A tryptophan, side by side with a phenylalanine on a beta strand, marks this site on the Klebsiella pneumoniae response regulatory protein YpdB. Facing it is an 85-residue helical minibinder.

Target: MNIYYAEAHEKMTFVYTRRESFVMPMNITEFCSKLPTAHFFRCHRSYCVNLSKIREIEPWFNNTYVLRLRDLEFQVPVSRSKVKEFRQLMNL

Starting binder: SSKEIAELVRNFRLQADDIIEDAKEDEKKGKISKEQAEELIIITEIFKELLEEMVDAGFSPEAFRYFISFFDYFLKYFLDDIDDE

In silico complex, binder last:
Amino acid sequence: MNIYYAEAHEKMTFVYTRRESFVMPMNITEFCSKLPTAHFFRCHRSYCVNLSKIREIEPWFNNTYVLRLRDLEFQVPVSRSKVKEFRQLMNL
Amino acid sequence: SSKEIAELVRNFRLQADDIIEDAKEDEKKGKISKEQAEELIIITEIFKELLEEMVDAGFSPEAFRYFISFFDYFLKYFLDDIDDE
């Protein structure tokens, strides 16, 4: 299973691969904690992203970023509170 | 293009909602005053409403980029004012 990102929906987490999505019966904090930290980052209160799937890191307003993924059109936000940690991870 | 507008609008909404929630949390933690949090929330909500009016009116992608840049300048000014404490 090649996860691109996960999205919070109340007490559940929607998980997205290249072609499919599925639902995990746990919140995103719990789900993200089970993922390898070498590859996954909690970039936003509602999103966890696979760092290896990032195609482009676009600066966004409020000193944040929007992440464009390879193979998918969906753009994943990096929240302001996560920007410092994200910049360290990505050597920005 | 309408795809670019949709991306800009979606990304703006997500960040604006974050700003509002962060303002509430920062007030609870004592990082900003009640008045500062209320001002930031109210102005952010006004910008969200204006964005929706721009969508309905069919504004160009360039107009959306200018609008977002203007809000970004407001946030920078507001956040710099807080950090001077």

All structures and binding effects here are computed, and none has been tested experimentally. Every swap is in the binder, and each design is built on, and compared with, the best design so far.

## Design 1: F74K

Problem: Binder F74, on helix 3, has no steady contact with the target. Could F74K weaken the interaction?

Solution: Yes, it likely does, and no reliable bound arrangement emerges. The ring may support the binder's own fold, a job lysine does poorly.

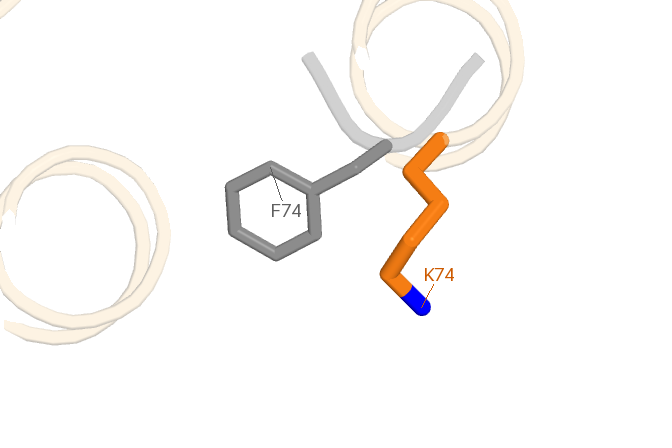
F74K, with no target residue near enough to draw; close-ups show old side chains in gray, new ones in orange and target residues in blue. Each close-up shows one of several predicted models, with close polar atoms joined by dashes; the text goes by what most predictions agree on, which may be fewer bonds.

## Design 2: N11L

Problem: N11, on helix 1, lies against target W60 and V66 and hydrogen-bonds to Q75. Any binding penalty from N11L?

Solution: None; the prediction is a bonus. Leucine nestles against target W60, V66, Q75 and P77. Covering this largely greasy patch probably outweighs the lost hydrogen bond. N11L stays.

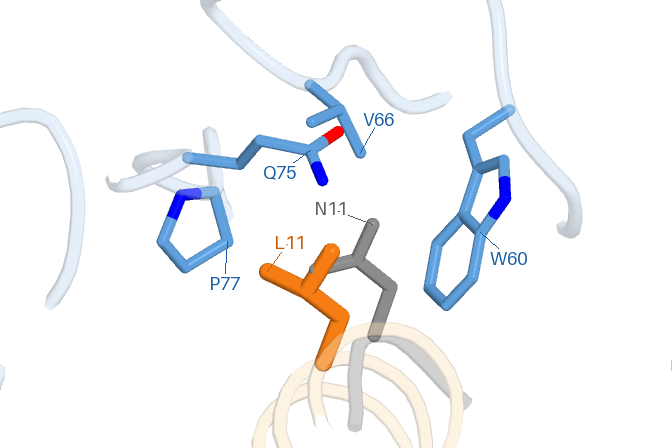
N11L with target W60, V66, Q75 and P77.

## Design 3: Q15Y

Problem: Q15, on helix 1, touches target W60 and F61 and hydrogen-bonds to T64 and the V78 backbone. In which direction does Q15Y push binding?

Solution: Sharply downward, in the model, which cannot place the binder with confidence. A rigid ring may not fit where glutamine does.

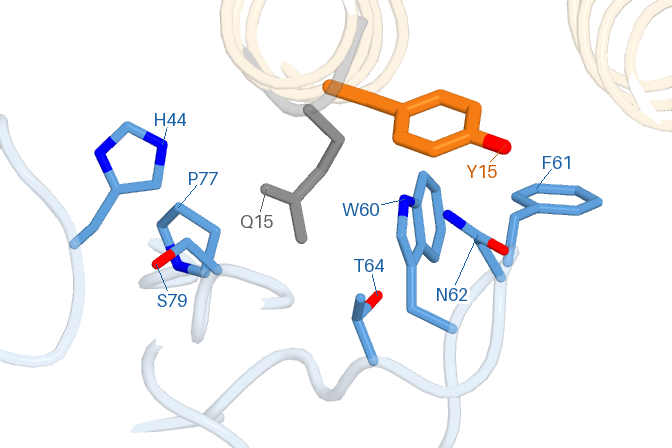
Q15Y with target H44, W60, F61 and T64.

## Design 4: L14N/D72M/L75A

Problem: On helix 1, L14 touches target H44 and Y47. On helix 3, D72 and L75 meet target F61 and N62. Could L14N/D72M/L75A weaken the interaction?

Solution: Yes, it likely weakens it greatly, leaving no trustworthy complex. Shedding two leucines and D72's hydrogen bond to the target backbone may hurt, but the effects cannot be separated.

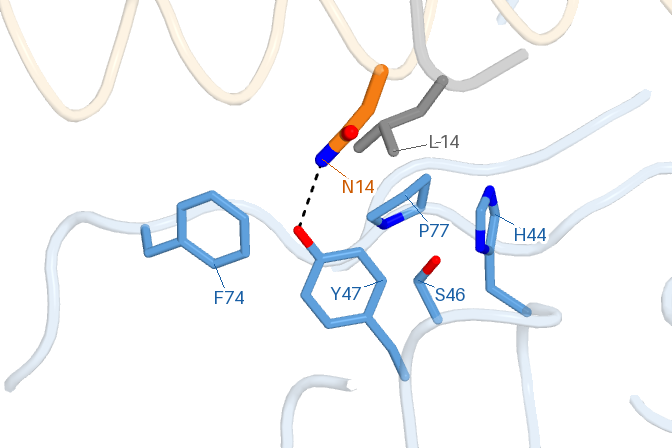
L14N with target H44, Y47 and P77.

## Design 5: E7R/L11R/F12L

Problem: Along helix 1, E7 grazes target E73, F74 and Q75, L11 covers the W60 patch, and F12 touches target F61. Any binding penalty from E7R/L11R/F12L?

Solution: Yes, a large predicted penalty, with no convincing placement. Charge on the greasy patch is one suspect among three swaps.

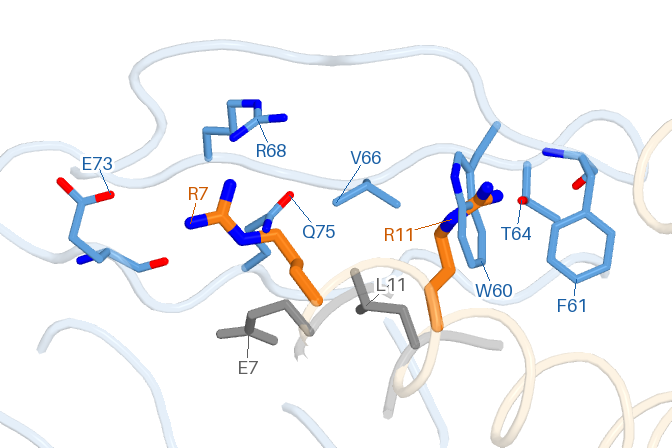
E7R/L11R laid onto the earlier design's pose, with target W60, V66 and Q75.

## Design 6: L79E

Problem: L79, on helix 3, only brushes target N62. In which direction does L79E push binding?

Solution: Upward, by prediction. Glutamate forms a salt bridge with target R80, plausibly a better use of this position than an almost idle leucine. L79E carries forward.

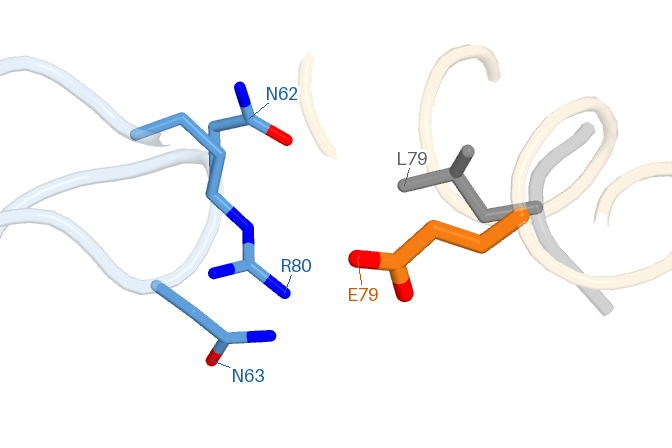
L79E with target N62, N63 and R80.

## Design 7: A6R/L8I/Q15G

Problem: On helix 1, A6 has no steady target contact and L8 grazes target W60. Q15 now hydrogen-bonds to target H44, T64 and V78 and touches W60, F61 and P77. Could A6R/L8I/Q15G weaken the interaction?

Solution: Unlikely; it should strengthen it. R6 makes no steady contact, I8 still grazes target W60, and G15 only skims F61. Binder I19 now reaches target F61 and N62, and binder D18 hydrogen-bonds to H44. Glycine may let the helix settle differently, though no swap can claim sole credit. All three stay.

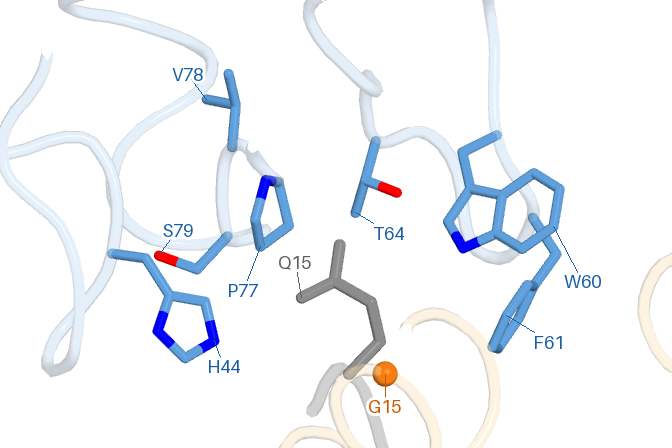
Q15G with target H44, W60, F61 and T64.

## Design 8: F71W

Problem: F71, on helix 3, rests against target F61. Any binding penalty from F71W?

Solution: Yes, a heavy one is predicted. Tryptophan still touches target F61, so the contacts don't explain the drop. The larger ring may crowd the binder's own helices.

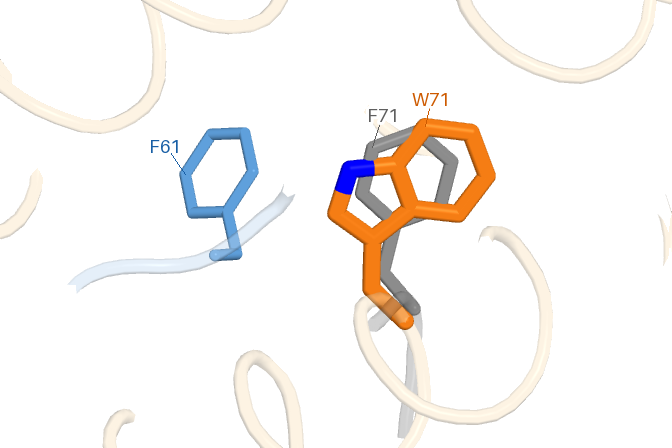
F71W with target F61.

## Design 9: G15H

Problem: G15 just skims target F61. In which direction does G15H push binding?

Solution: Far downward, the model suggests. Histidine touches target F61 and hydrogen-bonds to N62, but binder I19 loses both partners. As with tyrosine, there seems to be too little room for a ring.

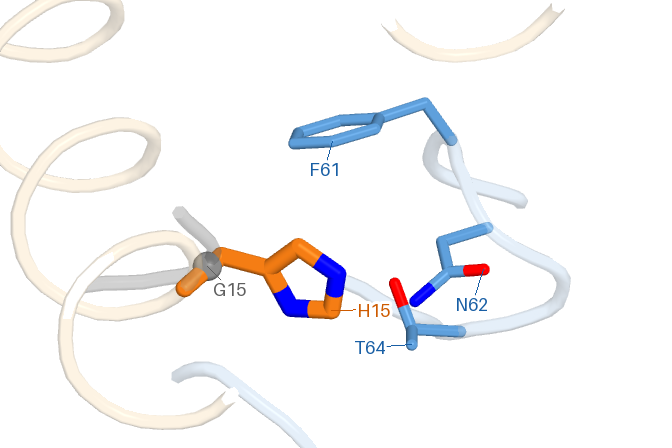
G15H with target F61, N62 and T64.

## Design 10: L14G

Problem: L14 now sits in light contact with target H44, Y47 and P77. Could L14G weaken the interaction?

Solution: Yes, it likely does. Glycine makes no steady contact. Even light packing may matter, and a second glycine beside G15 could loosen the helix.

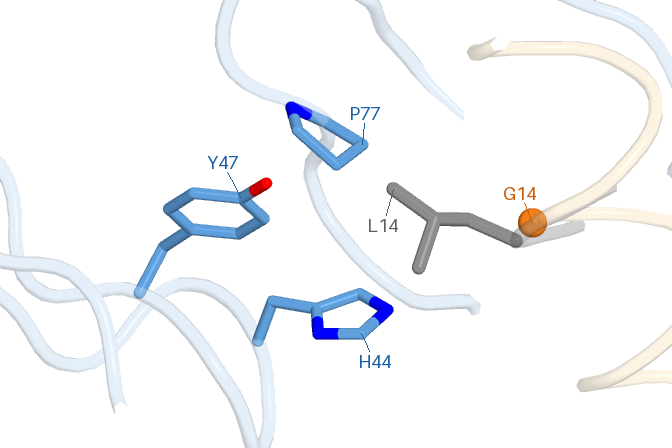
L14G with target H44, Y47 and P77.

## Design 11: L14W

Problem: The same leucine brushes target H44, Y47 and P77. Any binding penalty from L14W?

Solution: Yes, a steep computed penalty. Tryptophan presses against those residues and target S46, but binder E7 and R10 lose hydrogen bonds and E79 loses its salt bridge. Extra bulk probably shifts the binder, so a medium side chain seems best here.

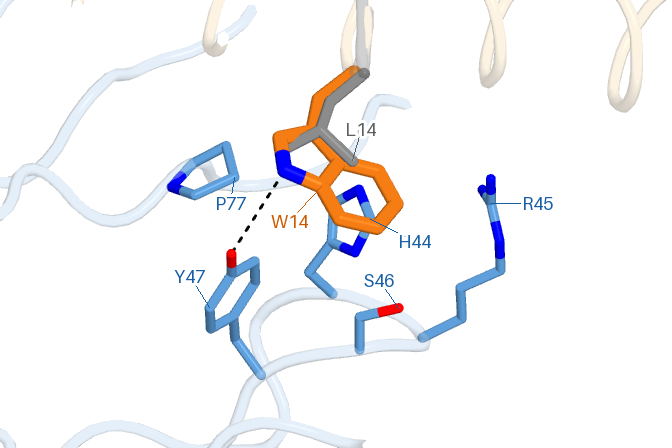
L14W with target H44, S46, Y47 and P77.

## Design 12: I8L/I68L/K76A

Problem: I8 grazes target W60. On helix 3, I68 lies against target W60 and F61, while K76 has no steady contact. In which direction does I8L/I68L/K76A push binding?

Solution: Downward, by prediction. L8 meets target W60 more fully, L68 keeps both ring partners, and A76 stays clear. These contacts offer no explanation.

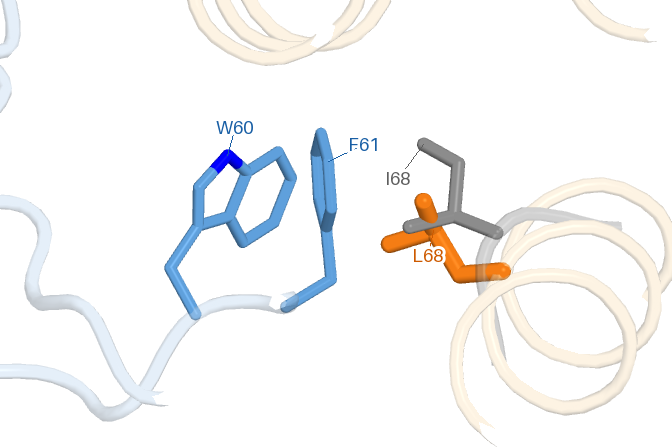
I68L with target W60 and F61.

## Design 13: F12L

Problem: F12 sits ring to ring with target F61. Could F12L alone weaken the interaction?

Solution: Yes, it likely weakens it badly. Leucine touches target W60 and F61, yet binder I19 loses contact with F61. The flat aromatic ring probably organizes this cluster better.

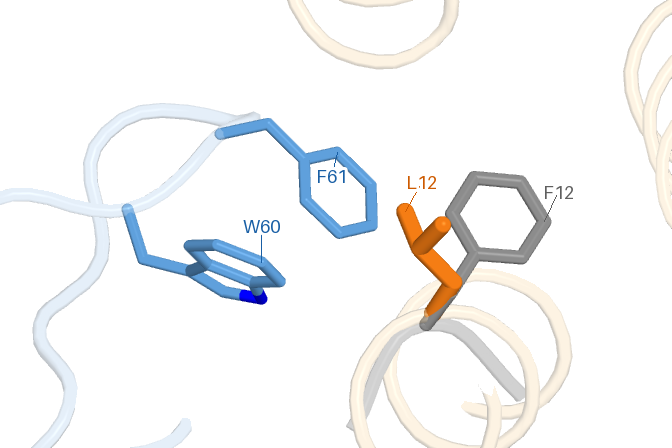
F12L with target W60 and F61.

## Design 14: E21R/E25R/F59S/P61E

Problem: Binder E21 and E25 on helix 1, F59 in a loop and P61 on helix 3 all lack steady target contacts. Any binding penalty from E21R/E25R/F59S/P61E?

Solution: None; a bonus is expected. Only R21 reaches the target, lying against R45 despite their like charges. Elsewhere, binder E4 gains a salt bridge to target R68 and a hydrogen bond to Q75. The benefit may be indirect and cannot be assigned to one swap. All four stay.

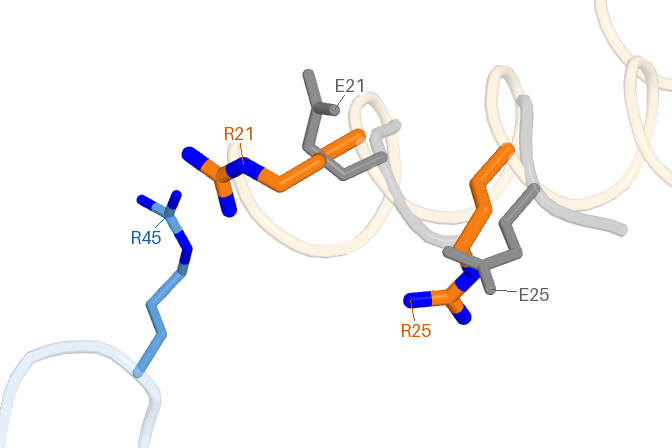
E21R/E25R with target R45.

## Design 15: E7F/I8V/I19T/I68N

Problem: E7 hydrogen-bonds to the backbone of target Q75, I8 grazes W60, and I19 and I68 both touch target F61. In which direction does E7F/I8V/I19T/I68N push binding?

Solution: Steeply downward in the prediction, with no dependable complex. Polar side chains beside the target's rings may contribute, as may losing the hydrogen bond.

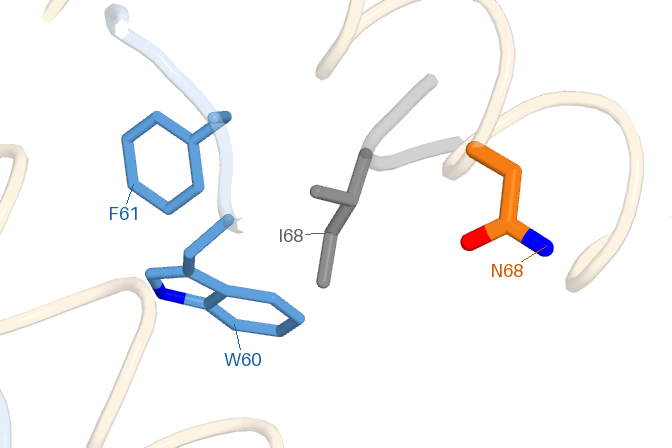
I68N laid onto the earlier design's pose, with target W60 and F61.

## Design 16: F12L/R21L/I68K

Problem: F12 touches target F61, R21 lies against target R45, and I68 meets both W60 and F61. Could F12L/R21L/I68K weaken the interaction?

Solution: Yes, likely by a lot. L12 and K68 each touch both target rings, while L21 only brushes R45. F12L is costly even alone, so this says little about the other swaps.

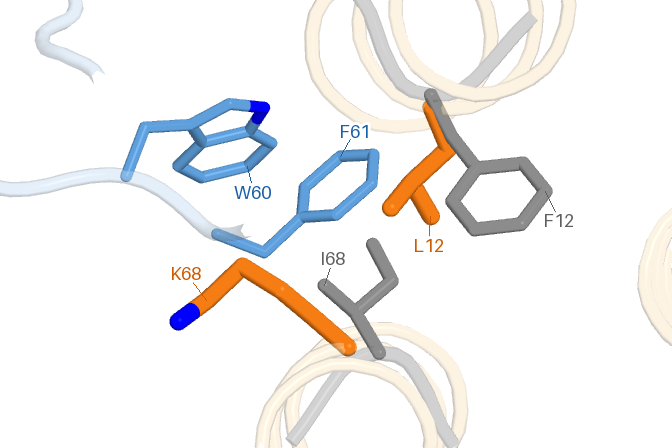
F12L/I68K with target W60 and F61.

## What this target wants

Design 14 is the overall best, with a confidently modelled interface and far better predicted binding than the start. It carries A6R/L8I/N11L/Q15G/E21R/E25R/F59S/P61E/L79E.

Final binder: SSKEIREIVRLFRLGADDIIRDAKRDEKKGKISKEQAEELIIITEIFKELLEEMVDAGSSEEAFRYFISFFDYFLKYFEDDIDDE

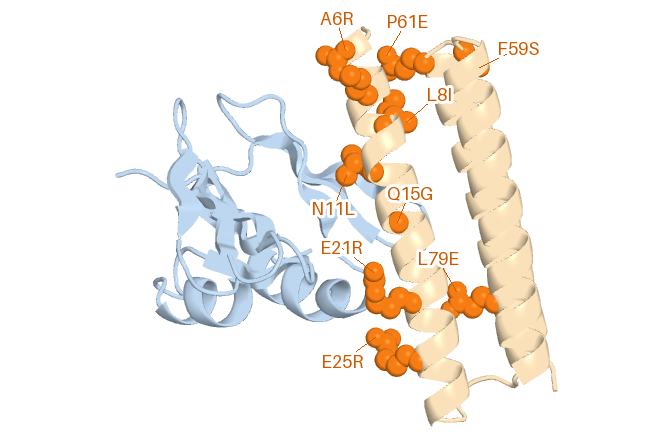
The final complex, with the target in pale blue, the binder in pale orange and side chains changed from the start as orange spheres.

The predictions favor a well-fitted hydrophobic cover for target W60 and F61: leucine at binder position 11 and phenylalanine at 12 and 71. I19 and I68 complete that cover, though they change only alongside other swaps. Leucine suits position 14, and the best design has glycine at 15.

Around this center, the models favor glutamate at binder position 79, opposite target R80. They also retain polar links from binder E4, R10, D18 and D72 to target R68, Y47, H44 and N62, respectively.

The predictions argue against rings at binder position 15, tryptophan at 14 or 71, glycine at 14, leucine at 12 and lysine at 74. On this surface, fit appears to count for more than added contact.